User: The target is 5-carboxymethyl-2-hydroxymuconate isomerase from Pseudomonadota.

Target sequence: MPHLTIEYSNNLGTTLAPALLHAANEALMHTGQFQEADIKSRAIGFDHFAIGTADKARAFVAAKLSILGGRTAGTKREIAQALLAALETAIAADGLELQTSVEILDIDRDSYAKSHRQG

Starting nanobody: EVQLVESGGGLVQPGRSLTLSCAASGFTIDDSAVGWYRQAPGKQRELVAAIVFSYTYYADSVKGRFTISRDNAKNSIYLQMNSLRPEDTALYYCAAYSPETQKRYWGQGTQVTVSS

The predicted pose of the binder on its target:
Amino acid sequence: MPHLTIEYSNNLGTTLAPALLHAANEALMHTGQFQEADIKSRAIGFDHFAIGTADKARAFVAAKLSILGGRTAGTKREIAQALLAALETAIAADGLELQTSVEILDIDRDSYAKSHRQG
Amino acid sequence: EVQLVESGGGLVQPGRSLTLSCAASGFTIDDSAVGWYRQAPGKQRELVAAIVFSYTYYADSVKGRFTISRDNAKNSIYLQMNSLRPEDTALYYCAAYSPETQKRYWGQGTQVTVSS
Repeated sequence: MPHLTIEYSNNLGTTLAPALLHAANEALMHTGQFQEADIKSRAIGFDHFAIGTADKARAFVAAKLSILGGRTAGTKREIAQALLAALETAIAADGLELQTSVEILDIDRDSYAKSHRQG
Repeated sequence: EVQLVESGGGLVQPGRSLTLSCAASGFTIDDSAVGWYRQAPGKQRELVAAIVFSYTYYADSVKGRFTISRDNAKNSIYLQMNSLRPEDTALYYCAAYSPETQKRYWGQGTQVTVSS
């Protein structure tokens, strides 16, 4: 932990994933909540997606951050807001109705296992 | 009424410098995520530089040449552009995202043309 997953619609551009990942990791570092090497982020763009039923140019970016439980709702809101601001700033696309969202998911400490090899 | 107004664009020779300014009104930028973006003809709009909290981002194509800054007292954002190249020719926009309103605000853009 933390594990960040970013899913997005591919109509947002071909270079989006590196920009999202960089901005997101920097925002997570800024929160002071995480060790640098523990942040593991990934992004996937979808060629096939649907947003509602209308025939409109629409896009999404959906981020889920899994972190060990025990933080307050206020702290989680601050993390989510920092991450949202970073993601929004990384998206340069215009002319699409865009929804960007961030969700914080608690990992149950009693069922979490991790291994670290120094290499 | 929220407005972002860019200025400082123009025609310059390669190797010269320009400073772009973006004045915000109707909201305070001091807690906003701010950035400069550009769009060349026939190209997609791209992020050039941004400030989010205490960190700054630069596109690889402008690292070492461009500097973004924020002046909270003047409620303004700047882009110092040094060593300009013809490839920097574009319409430059500033934008700000407010976590309070959860909205992004865009300026109208200022043209930068780098040509002999």

All structures and outcomes here come from computation, not experiment. What does the binder mutation R104H do?

Expert: It comes out far behind the start in the prediction. In CDR3, R104 forms a salt bridge with target E88 and hydrogen bonds to the backbone of E88 and I91. Histidine only rests against E88, probably lacking the reach and charge for those bonds.

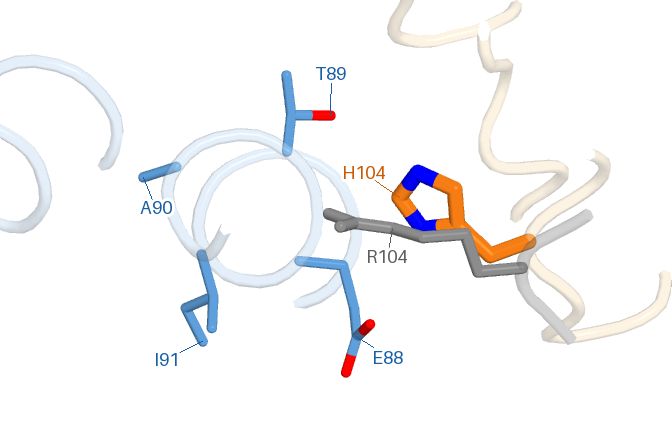
R104H beside target E88 and I91, with the old side chain gray, the new one orange and target residues blue. Here and below, any dashes link polar atoms that lie close in one sampled model; some don't hold up in repeat predictions, and the text doesn't count them.

User: What about V34W in CDR1?

Expert: This falls far behind the baseline, which is still the starting design. Valine only grazes target T89, and with tryptophan no reliable binding pose emerges. This position usually points into the nanobody core, so the bulk may disturb the fold.

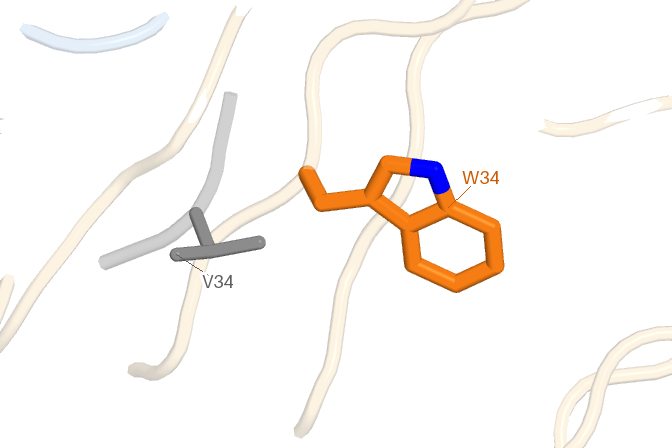
V34W, with no target residue close enough to draw.

User: And V52I+S54E+Y55F in CDR2?

Expert: The trio comes out ahead in the prediction and becomes the baseline. I52 keeps valine's contacts with target A86 and T89 but drops A85. E54 hydrogen bonds to target H30, as serine does, and also packs against it, while F55 stays on target E26. Binder F53 gains target A27, and binder A33 loosens from A85. No single mutation can take the credit.

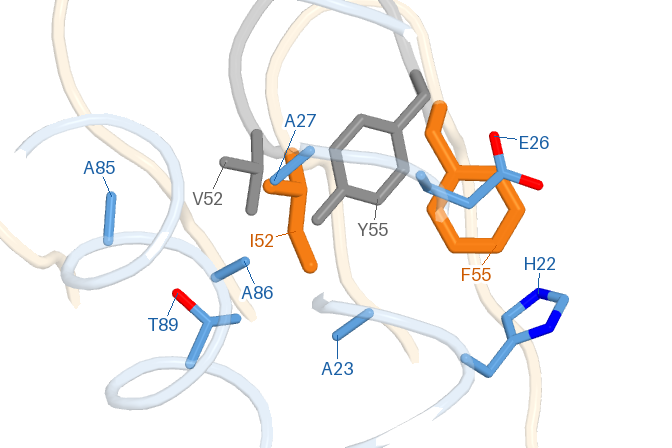
Y55F and V52I near target E26, A86 and T89.

User: How does F53S+F55Y+Y57F fare?

Expert: It lands behind in the prediction. Y55 hydrogen bonds to target E26 and F57 sits against H22, but serine gives up the contacts F53 makes with target A27, H30 and A82. Binder E54 also loses its bond to H30. The losses seem to outweigh the gains.

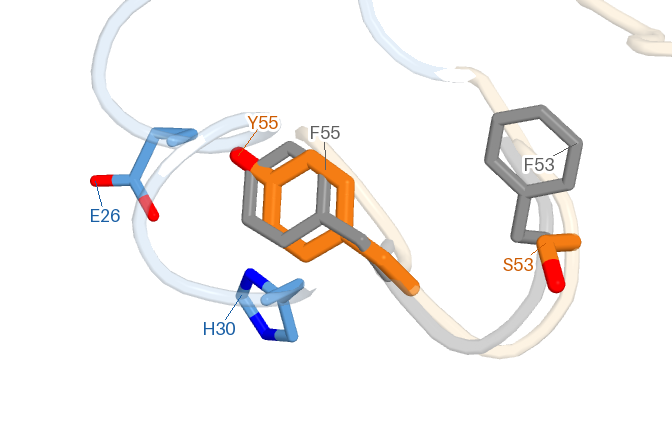
F55Y and F53S near target E26 and H30, with the old binder laid onto the new pose.

User: What happens with V34M?

Expert: The prediction puts it behind. Either residue only brushes target T89, and binder A33 and I52 actually gain packing, so the contacts don't explain the drop. As with tryptophan, a larger side chain may fit the fold poorly.

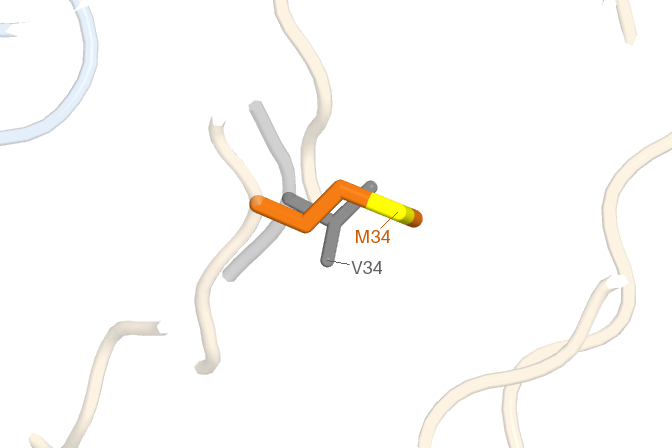
V34M, with no target residue within drawing range.

User: And Q102T in CDR3?

Expert: It comes out about level, so the baseline stays. Glutamine skims target Q81 and L84, and threonine makes no lasting contact, suggesting that those light touches contribute little.

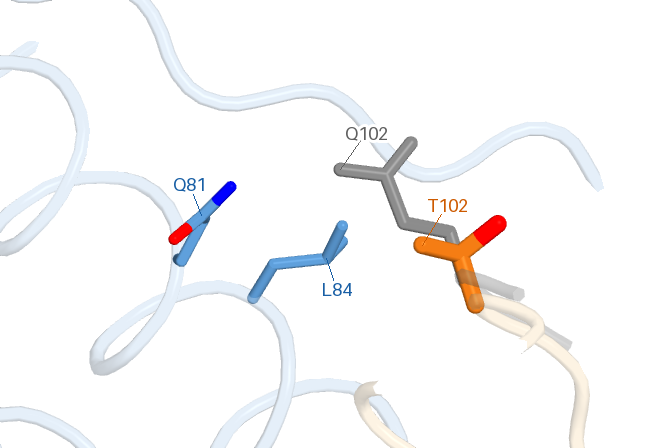
Q102T beside target Q81 and L84.

User: What does a round with F53L+Y57T+Q102V give?

Expert: A design that comes out behind in the prediction. Leucine holds target H30 and A82 but loses A27, and binder E54 loses its bond to H30. T57 gains a hydrogen bond to target H22, binder F55 picks up A27 and H30, and V102 has no stable contact. Losing the ring at 53 is a plausible cause, though it isn't isolated here.

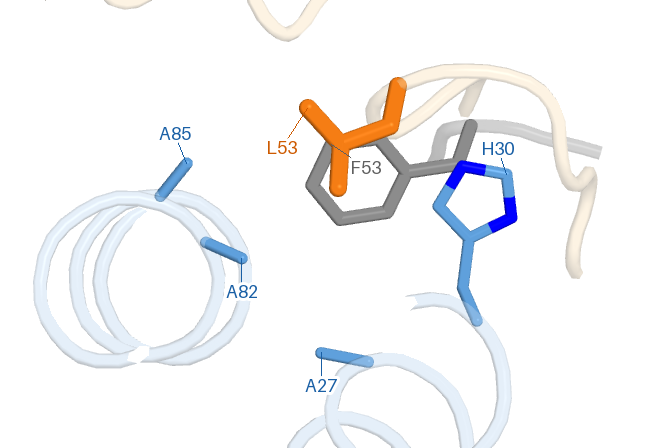
F53L among target A27, H30, A82 and A85.

User: What about F55Y alone?

Expert: The prediction is roughly a tie, and F55 stays. Tyrosine keeps the packing against target E26 and adds packing and a hydrogen bond with H22. That bond may merely repay the cost of taking a hydroxyl out of water.

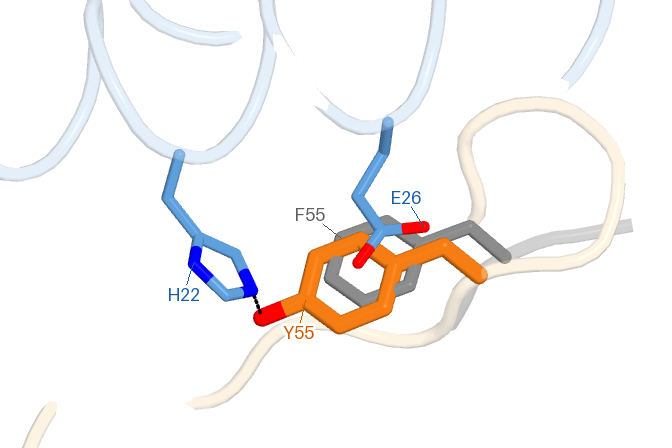
F55Y beside target H22 and E26.

User: And F53N?

Expert: That comes out far behind in the prediction. Phenylalanine spans two target helices, touching A27 and H30 on one and A82 on the other, whereas asparagine hardly reaches H30 and A82. Binder F55 picks up A27 and H30, but E54 loses its hydrogen bond. This alanine-rich patch appears to want a large hydrophobic ring.

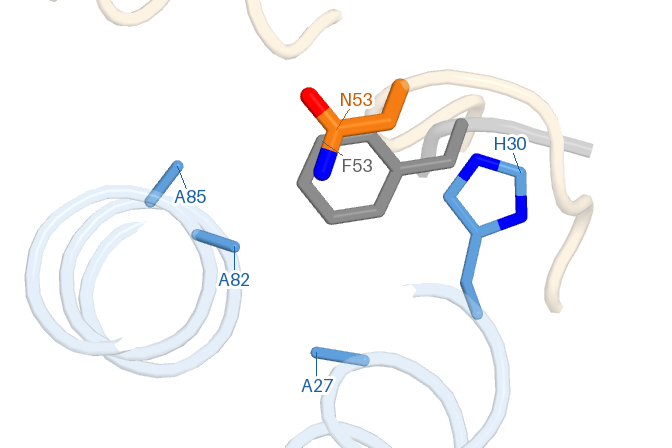
F53N among target A27, H30, A82 and A85.

User: How does Y97S in CDR3 do?

Expert: It finishes about even and isn't kept. Tyrosine lies against target L84, A85 and E88, and serine only against A85. New contacts may compensate: binder A33 meets target A85, I52 meets A23, and framework R45 bonds to the backbone of A92.

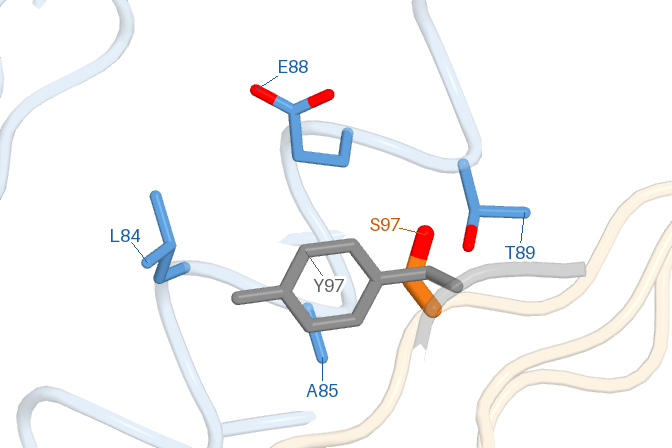
Y97S near target L84, A85 and E88.

User: What about I52W?

Expert: It drops far behind in the prediction. Isoleucine fits against target A86 and T89, while the tryptophan design finds no dependable pose. There is probably too little room against the helix for so large a side chain.

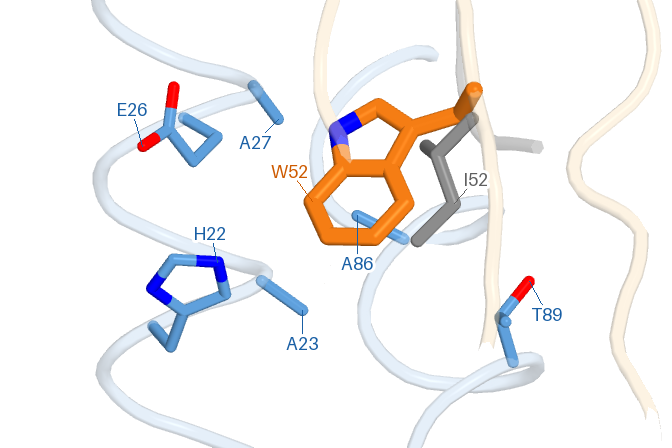
I52W near target A23, A27, A86 and T89.

User: And A33N in CDR1?

Expert: This comes out ahead in the prediction and joins the baseline. Alanine scarcely reaches target A85 and T89, whereas asparagine packs against T89. Binder I52 gains target A23, and F55 gains M29. Binder R104 loses its salt bridge with target E88 but adds a bond to the T89 backbone. The longer side chain may fill a gap and subtly reseat the interface.

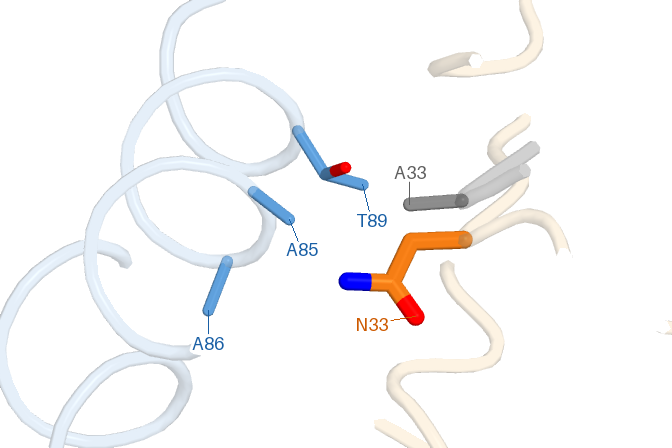
A33N beside target A85, A86 and T89.

User: What does T28S change?

Expert: The prediction stays about level, and T28 remains. Neither residue makes a lasting target contact from this CDR1 position.

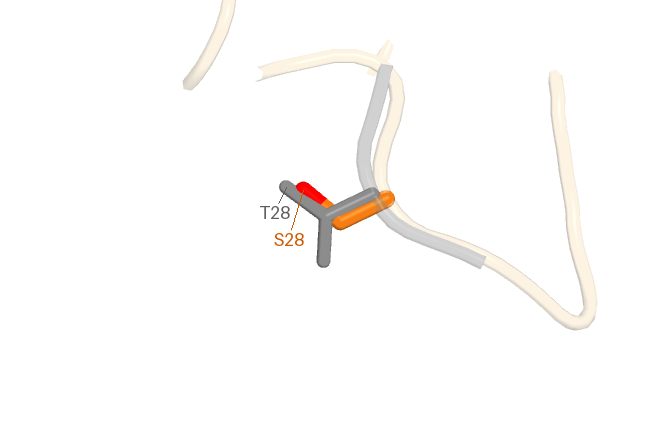
T28S, with no target residue near enough to show.

User: How about I52V+F53I+Y97F?

Expert: Together they come out far behind in the prediction. The pose shifts: V52 loses target A23 and A86, I53 loses A27 and H30, both meet A85 instead, and F97 has no stable contact. Despite some new contacts elsewhere, binder N33 leaves target T89 and R45 loses its salt bridge with D94. The blame can't be pinned on one mutation.

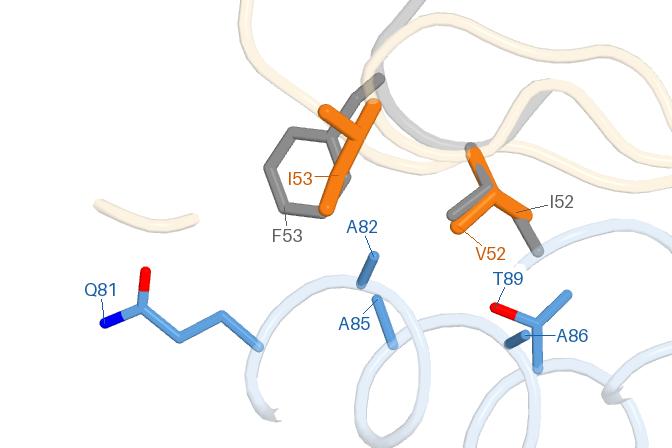
I52V and F53I near target A82, A85, A86 and T89, with the old binder laid onto the new pose.

User: And F55I?

Expert: It ends up behind the baseline. Isoleucine still touches target E26 but loses M29, and the bond between binder E54 and target H30 disappears. A side chain that branches next to the backbone may constrain this loop unfavorably.

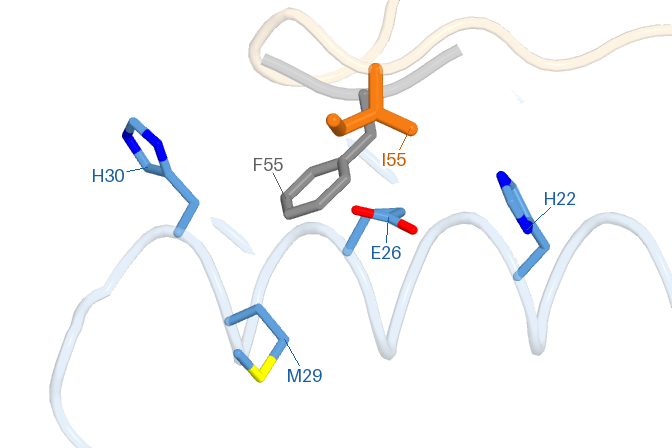
F55I near target E26, M29 and H30.

User: What comes of F53I+F55N+Y57L?

Expert: The prediction places this round far behind. I53 keeps target A27 and H30 but loses A82, so it no longer spans both helices. N55 bonds to target E26 but loses M29, and L57 keeps H22 but loses A19. Binder N33 and R45 gain bonds to the target backbone, while E54 loses its bond to H30. Removing three rings probably costs too much packing.

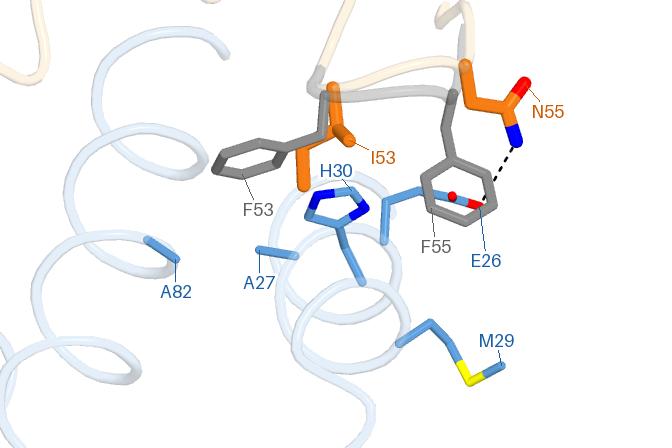
F53I and F55N near target E26, A27, M29, H30 and A82.

User: What about R104S?

Expert: It comes out about even, so R104 stays. Arginine bonds to the backbone of target E88, T89 and I91, while serine merely grazes E88. Those bonds therefore look dispensable here. The histidine mutation also removes a salt bridge that this baseline already lacks, which might explain the contrast, or its ring may simply fit badly.

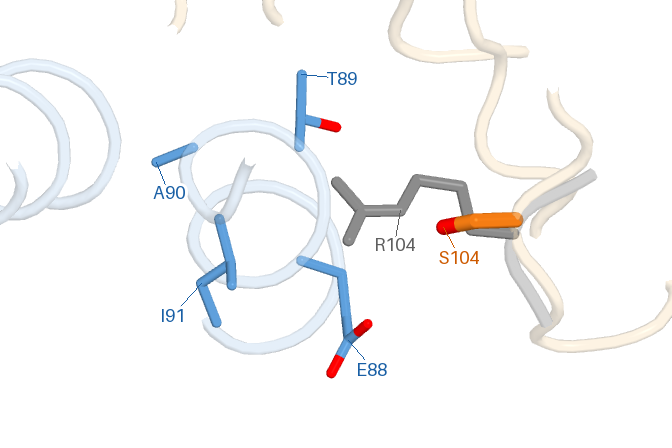
R104S beside target E88, T89 and I91.

User: And F55G?

Expert: Glycine comes out ahead in the prediction and enters the baseline. The ring's packing against target E26 and M29 gives way to a hydrogen bond from the binder backbone to E26. Binder Y57 gains target P18, and R45 bonds to the backbone of A92. Glycine's flexibility may let the loop settle in a way that isoleucine and the rings do not.

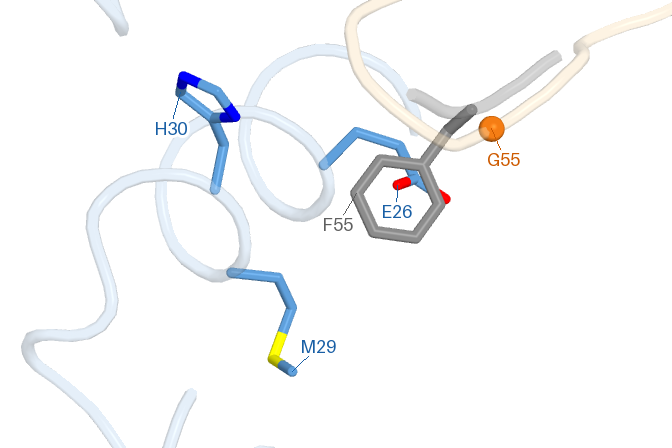
F55G near target E26, M29 and H30.

User: Which design is best overall?

Expert: The one carrying A33N+V52I+S54E+Y55G relative to the start. It comes out far ahead of the starting design in the prediction, with a confidently modelled interface.

Final sequence: EVQLVESGGGLVQPGRSLTLSCAASGFTIDDSNVGWYRQAPGKQRELVAAIIFEGTYYADSVKGRFTISRDNAKNSIYLQMNSLRPEDTALYYCAAYSPETQKRYWGQGTQVTVSS

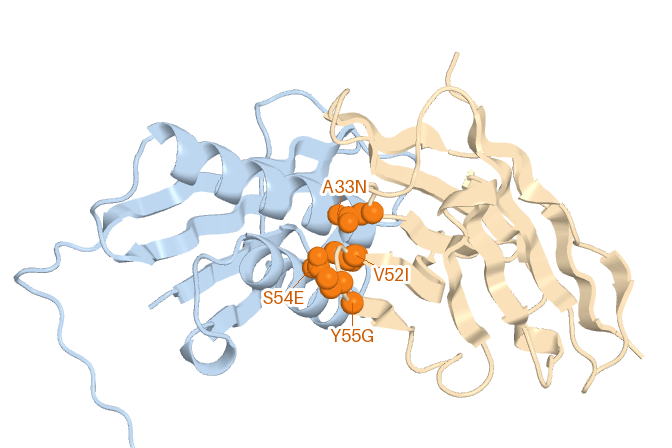
The final complex, with the target pale blue, the binder pale orange and side chains that differ from the start as orange spheres.

User: What does this target want from a binder?

Expert: The predictions favor hydrophobic CDR2 side chains across its alanine-rich helices: an aromatic F53 against target A27, H30 and A82, and a medium-sized I52 against A23, A86 and T89. They also favor glycine at binder position 55, its backbone bonding to target E26, and asparagine at 33 against target T89. Binder E54 bonds to target H30, a link missing from several designs that fall behind.

Around these, binder Y57 covers target P18, A19 and H22. Framework Y37 bonds to the target T89 backbone and R45 pairs with D94, although neither is tested by mutation. Binder positions 28, 97 and 102 accept small polar replacements, as does 104 with N33 present.

The predictions argue against enlarging binder V34, and against tryptophan at 52, isoleucine at 55, histidine at 104 or giving up the ring at 53.